Mutating a nanobody against Campylobacter ribonuclease P protein

The target is the protein component of Campylobacter ribonuclease P, the enzyme that trims the 5′ ends of precursor tRNAs. The site spans helices, strands and loops, and mixes lysines with aromatic side chains.

Target sequence: MKINKFDSISDAKEFSRVYQNAKKWHCDLAIVYFLESDTSRFAAVASKKIGKAVVRNRVKRVFRAAFSTLSSELKNGIYIFIAKSGADKVPFDKICKNFKWALKRMDSIKQ

Starting nanobody: QWQLVESGGGLVQAGGSLRLSCTASGRTDSIYVDGWYRQTAGNEREWVAFISGGGVTTYADSVKGRFTISRDNAKNTVYLQMNSLKPEDTAVYYCARHVIDPEDGGETSYWGQGTPVTVSS

Computed backbone of the complex, before any changes:
Amino acid sequence: MKINKFDSISDAKEFSRVYQNAKKWHCDLAIVYFLESDTSRFAAVASKKIGKAVVRNRVKRVFRAAFSTLSSELKNGIYIFIAKSGADKVPFDKICKNFKWALKRMDSIKQ
Amino acid sequence: QWQLVESGGGLVQAGGSLRLSCTASGRTDSIYVDGWYRQTAGNEREWVAFISGGGVTTYADSVKGRFTISRDNAKNTVYLQMNSLKPEDTAVYYCARHVIDPEDGGETSYWGQGTPVTVSS
Repeated sequence: MKINKFDSISDAKEFSRVYQNAKKWHCDLAIVYFLESDTSRFAAVASKKIGKAVVRNRVKRVFRAAFSTLSSELKNGIYIFIAKSGADKVPFDKICKNFKWALKRMDSIKQ
Repeated sequence: QWQLVESGGGLVQAGGSLRLSCTASGRTDSIYVDGWYRQTAGNEREWVAFISGGGVTTYADSVKGRFTISRDNAKNTVYLQMNSLKPEDTAVYYCARHVIDPEDGGETSYWGQGTPVTVSS
């Protein structure tokens, strides 16, 4: 699903390229990868460590919503947010604050 | 599985330099990000620097401009060049290899046993 100007990532080769070449940052609830690019894409990722499919899908949906609140402020590029254990229990406003903090540290905010 | 061995720690005066090494052995084909962390007694392990498989680096604010992370792929060795050392850099330094499953984003982290660094005033 597209979020503002950001398309989804569906190609395994693109995921691998981002992991190899992107900046990486930890916040309390997620690992964030950012690769500056003319192409803008976003993915929310939840591994089986997070829980059952219902929980993983809910976390992904919440992460997409949180990213959407920030997406207009962001530089063009490819963003991958990987949920950490416990992310499913964090209130939405705290998720948004954590995301913004991490994205500022990664120099992802437009000037 | 990855095995990581740190070396290069020791005692150094403030303003001095040290170079830490971390040699990884094991499988050679995987997607990973390597990092350095440090820990003082009674505190949580603090992230210091990352280097991606493609050589992209990220630094904690407290070390930016003083520390440089690098990797020699032929030796499978990650380095941390630490310049302009301060007493607050005193810690046990750990290297880590964070292996990423590209299909589900799962991360498995492998840690060295640590190398102590003491910076005297």

All structures and binding effects here are computed, and none has been tested by experiment. Numbering runs sequentially along each chain, without an antibody scheme. Each round mutates the current lead, the best design so far.

1. Binder F50, in CDR2, rests against target K24 and H26. What is the expected effect of F50T? It is expected to diminish binding greatly. No reliable binding pose emerges, perhaps because threonine is too small to replace the ring.

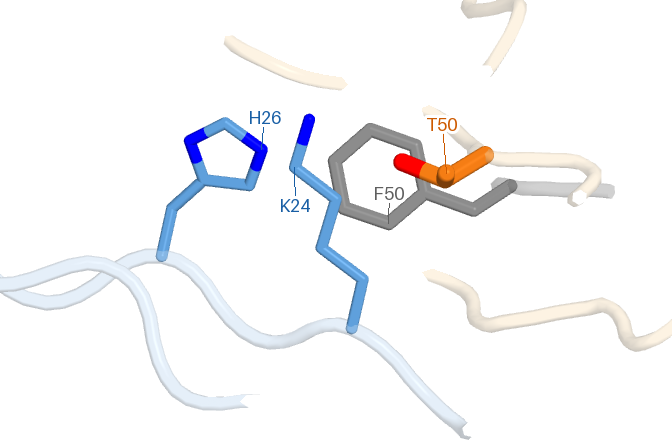
F50T beside target K24 and H26, with the old side chain gray, the new one orange and target residues blue. Dashes in these pictures mark polar contacts in a single prediction; some don't hold up in repeat predictions, and the text doesn't count them.

2. Binder G106, in CDR3, grazes target S47. Does G106D weaken or strengthen the grip? It weakens the predicted grip. Aspartate hydrogen-bonds to target S47 and contacts K49, but binder E107 loses its backbone hydrogen bond to that lysine. A side chain here may displace the loop.

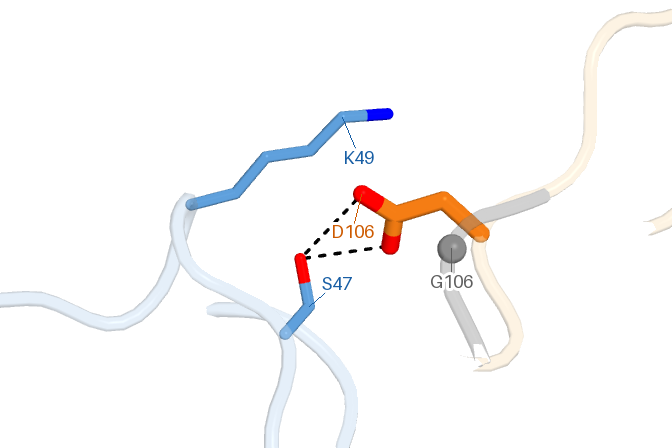
G106D with target S47 and K49.

3. Binder Y59, in CDR2, only brushes target W25. With Y59D, would the complex be more or less stable? About equally stable, by prediction, so the lead stands. Aspartate stays just as peripheral, which may explain the tie, although binder E107 gains a hydrogen bond to target Y33.

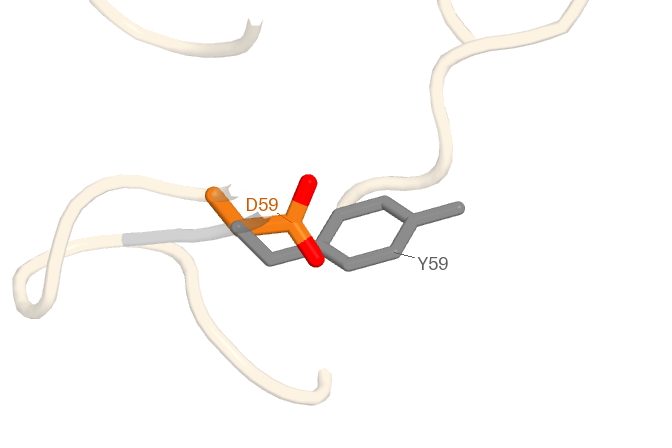
Y59D, with no target residue near enough to draw.

4. Binder V33, in CDR1, sits against target K24. Would V33I compromise the hold? Yes, the modeled hold loosens. The variant cannot be placed with confidence, so crowding by the extra carbon is only a guess.

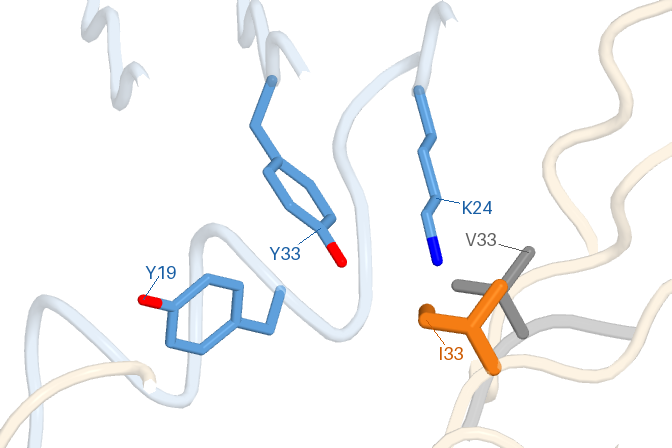
V33I with target Y19, K24 and Y33.

5. Binder F50 still lies against target K24 and H26. If the current lead acquires F50K, which way does binding move? The prediction falls steeply, and the pose is uncertain. Losing the ring probably hurts, and a positive charge beside target K24 may add repulsion.

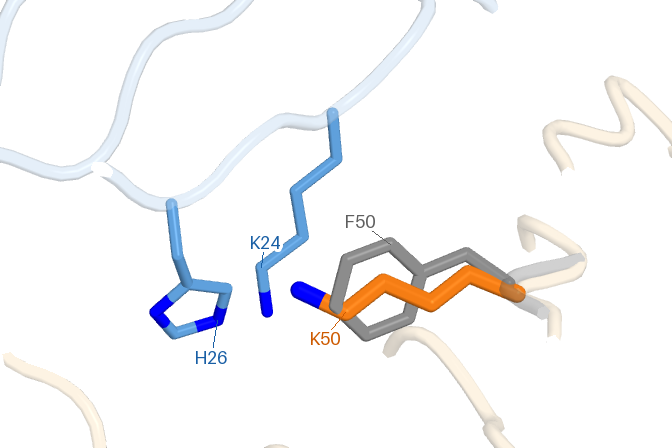
F50K laid onto the earlier design's pose, with target K24 and H26.

6. Binder G54, in CDR2, shares a backbone-to-backbone hydrogen bond with target Q20. What is G54P likely to do? It is predicted to diminish binding severely, with no dependable pose. Proline lacks an amide hydrogen and restricts the backbone, either of which could disrupt that bond.

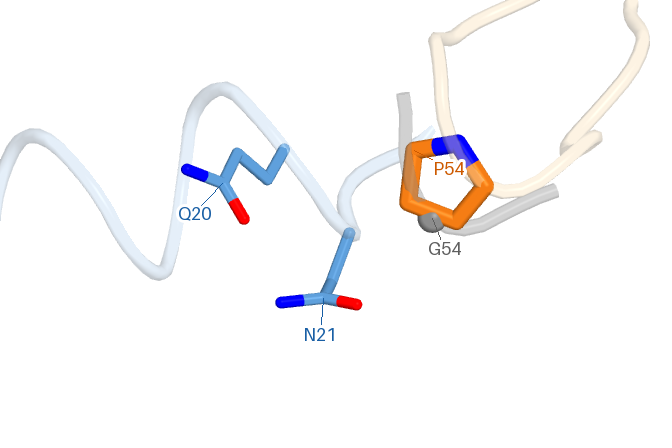
G54P with target Q20 and N21.

7. Binder G105, in CDR3, skims target Y19, V45 and I82. What should we expect from G105K? It is expected to enhance binding, and it joins the current lead. Lysine lies against target F15, Y19 and V45 and makes a backbone hydrogen bond to Y19. Binder V33 also gains contact with target Y33, and binder E107 hydrogen-bonds to that tyrosine. Lysine's long hydrocarbon stem probably suits this nonpolar patch.

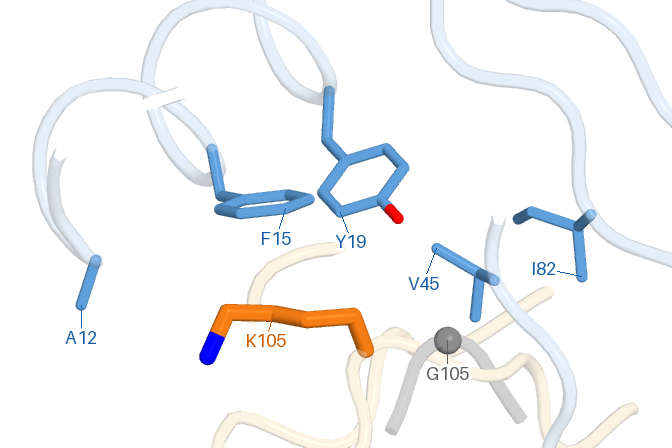
G105K with target A12, F15, Y19, V45 and I82.

8. Binder P102, in CDR3, has no lasting target contact. Does P102R weaken or strengthen the grip? Neither: the computed grip is essentially unchanged, and proline stays. Arginine finds no steady partner either, which likely explains the result.

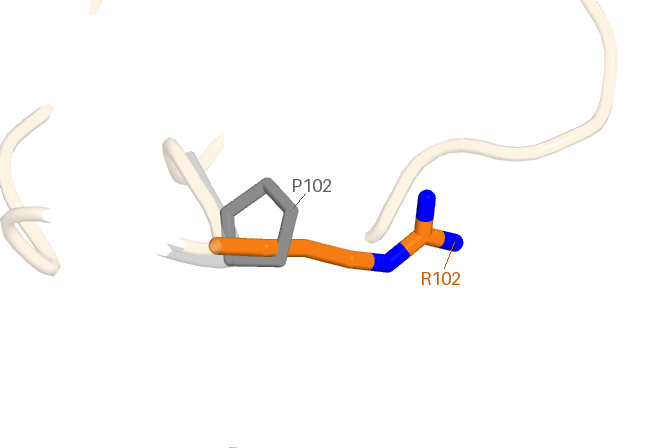
P102R, with no target residue near enough to draw.

9. Binder G54 still pairs with the backbone of target Q20. Would G54S make the complex more or less stable? Predicted stability is about equal, so glycine stays. Serine keeps that bond and adds hydrogen bonds to target N21 and the Q20 backbone. Binder V56 loses contact with target N21, possibly offsetting the gain.

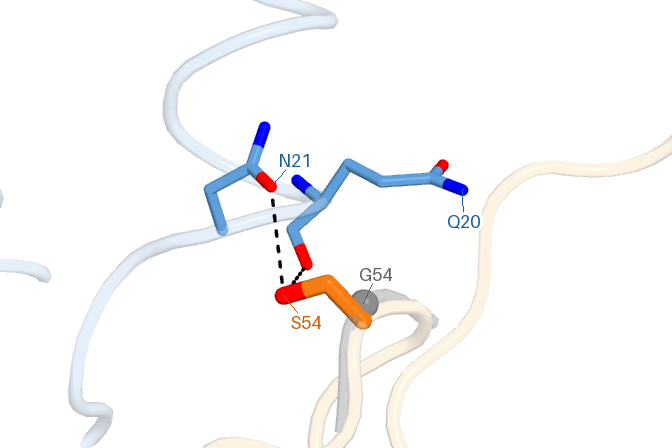
G54S with target Q20 and N21.

10. Binder V33 now touches target K24 and Y33. Would V33T compromise the hold? Unlikely: the modeled hold tightens, and the mutation is carried forward. Threonine keeps both contacts and hydrogen-bonds to target K24, while binder E107 gains contact with target I82. The advantage seems to be a hydroxyl group within roughly valine's size.

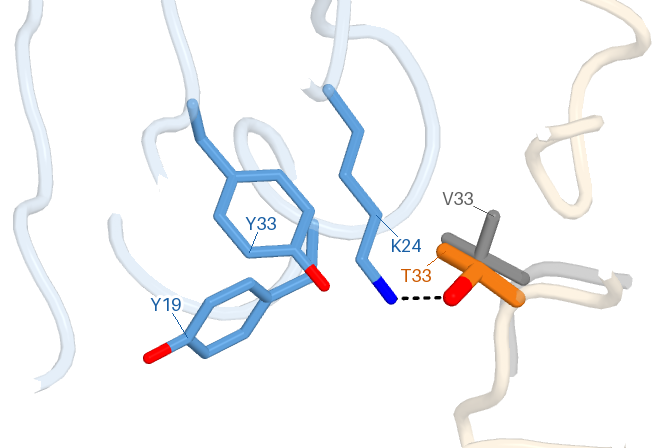
V33T with target Y19, K24 and Y33.

11. Binder F50 now meets target K24, W25 and H26. Which way would F50W move binding? Probably nowhere: the prediction stays flat, and phenylalanine remains. Tryptophan keeps those contacts and reaches target I31, while binder V56 loses target A22. Either aromatic side chain appears sufficient.

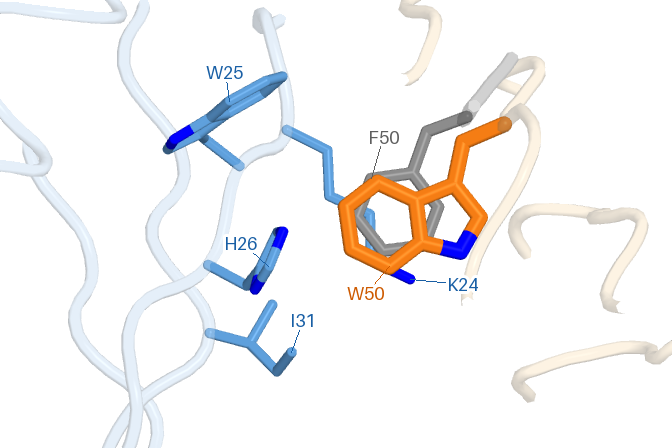
F50W with target K24, W25, H26 and I31.

12. Binder T58, in CDR2, nestles against target K23 and K24 and hydrogen-bonds to the K24 backbone. What is T58Y likely to do? It greatly diminishes predicted binding. Tyrosine keeps those interactions and some new ones form elsewhere, but binder T33 loses its packing with target K24 and Y33, and binder I31 leaves target Q20. The bulky ring may shift the whole binder.

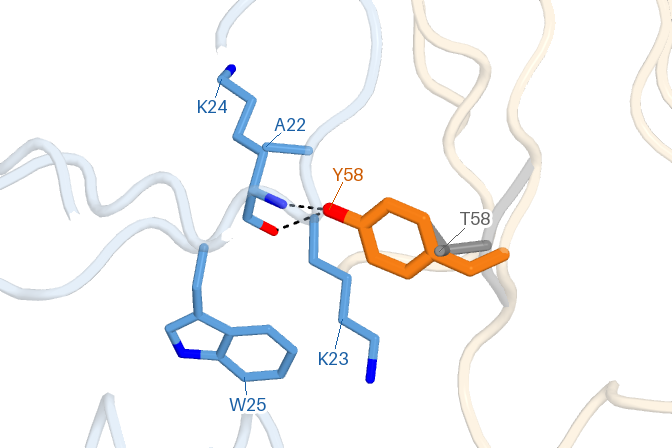
T58Y, the old binder laid onto the new pose, with target A22, K23, K24 and W25.

13. Binder G54 retains its backbone bond to target Q20, in a lead that now carries V33T. What is the expected effect of G54S here? It is expected to enhance binding, and it is kept. Serine makes the same bonds as in round 9, and binder G53 adds a backbone-to-backbone bond with target Q20, although binder V56 loses target N21 and A22. That extra bond may explain why the same mutation fares differently in this background.

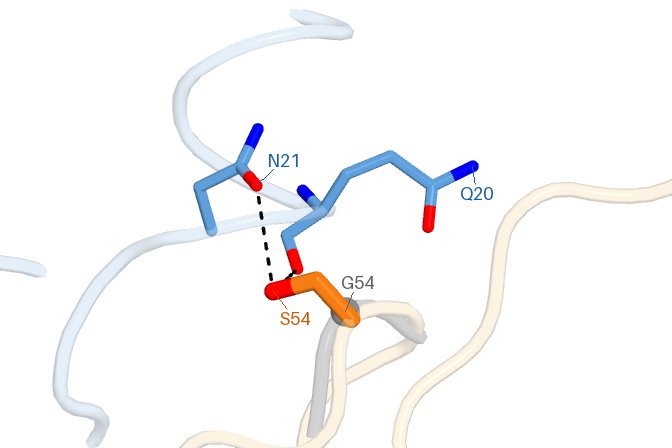
G54S with target Q20 and N21.

14. Binder G106 lightly touches target V45, S47 and I82. Does G106M weaken or strengthen the grip? It weakens the computed grip sharply. Methionine settles against target V45, A46 and S47, but binder D104 loses target S47, and binder E107 loses its backbone bond to target K49. That bond also vanishes in round 2, suggesting that the loop's fit depends on glycine.

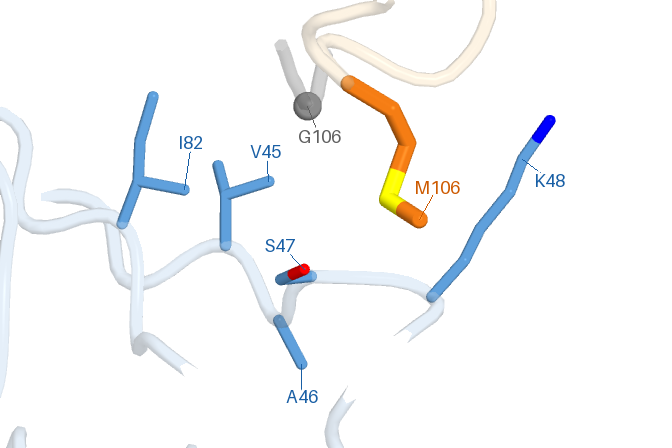
G106M with target V45, A46, S47, K48 and I82.

15. Binder T58 still contacts target K23 and K24, bonding to the latter's backbone. With T58E, would the complex be more or less stable? Much less stable, by prediction. Glutamate merely grazes target K23, binder T33 loses its packing with target K24, and binder F50 loses target W25 and H26. A compact fit apparently matters more here than a charge opposite to the lysines.

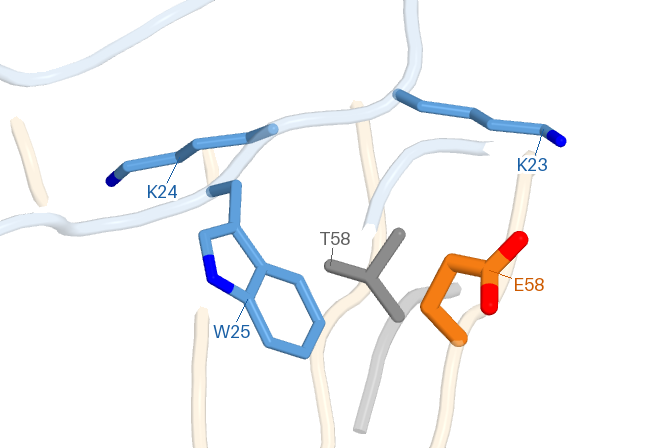
T58E with target K23, K24 and W25.

16. Binder K105 lies against target F15 and V45 and makes a backbone hydrogen bond to target Y19. Would K105G compromise the hold? Yes, the predicted hold suffers badly, so lysine stays. Glycine scarcely reaches target Y19, V45 and I82, and binder E107 loses contact with target I82. This reversal supports the idea that the patch needs covering.

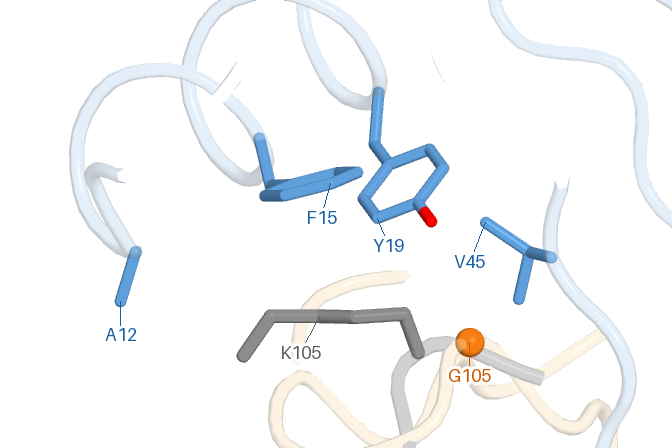
K105G with target A12, F15, Y19 and V45.

17. Binder I100, in CDR3, leans on target Y19. If the current lead acquires I100F, which way does binding move? The prediction stays level, and isoleucine remains. Phenylalanine touches target F15 and S16 as well as Y19, and the contacts do not explain why this brings no gain.

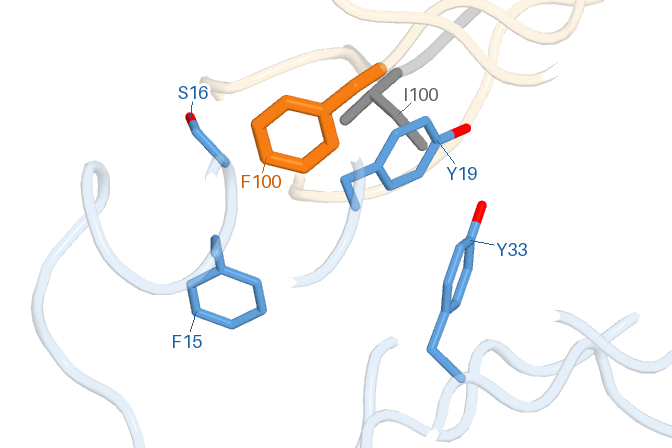
I100F with target F15, S16, Y19 and Y33.

The best design is the lead from round 13, carrying V33T/G54S/G105K. It is predicted to bind far better than the starting nanobody, and its interface is modeled with confidence.

Final nanobody: QWQLVESGGGLVQAGGSLRLSCTASGRTDSIYTDGWYRQTAGNEREWVAFISGSGVTTYADSVKGRFTISRDNAKNTVYLQMNSLKPEDTAVYYCARHVIDPEDKGETSYWGQGTPVTVSS

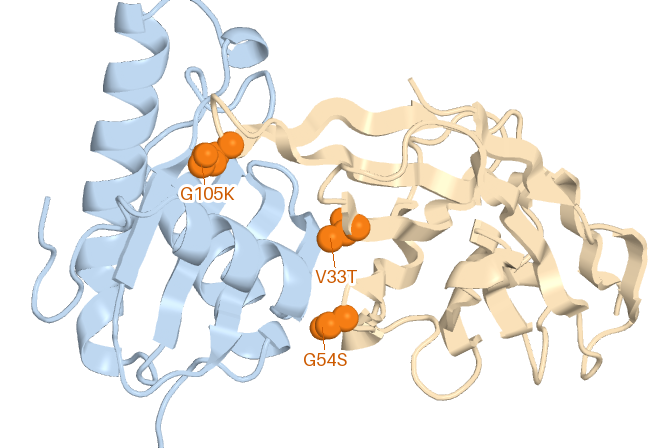
The whole final complex, with the target pale blue, the binder pale orange and the side chains that differ from the start as orange spheres.

Around target K23 to H26, the predictions favor an aromatic side chain at binder position 50 and compact threonines at 33 and 58, both hydrogen-bonding to target K24. Binder residues 52 to 54 bond to the backbone of target Q20, with serine preferred at 54 once binder T33 is present. In CDR3, the favored arrangement has lysine at 105 covering target F15 and V45, glycine at 106, and binder E107 forming a salt bridge with target K24. The binder's framework also contributes, with W47 against target W25 and H26 and D61 paired with target R105, though no round mutates binder W47, D61 or E107.

Binder positions 59, 100 and 102 tolerate the mutations tried without benefiting. The predictions argue against losing the ring at 50, placing proline at 54, returning to glycine at 105, or enlarging 33, 58 or 106. Above all, they favor new contacts that leave the main neighboring interactions in place.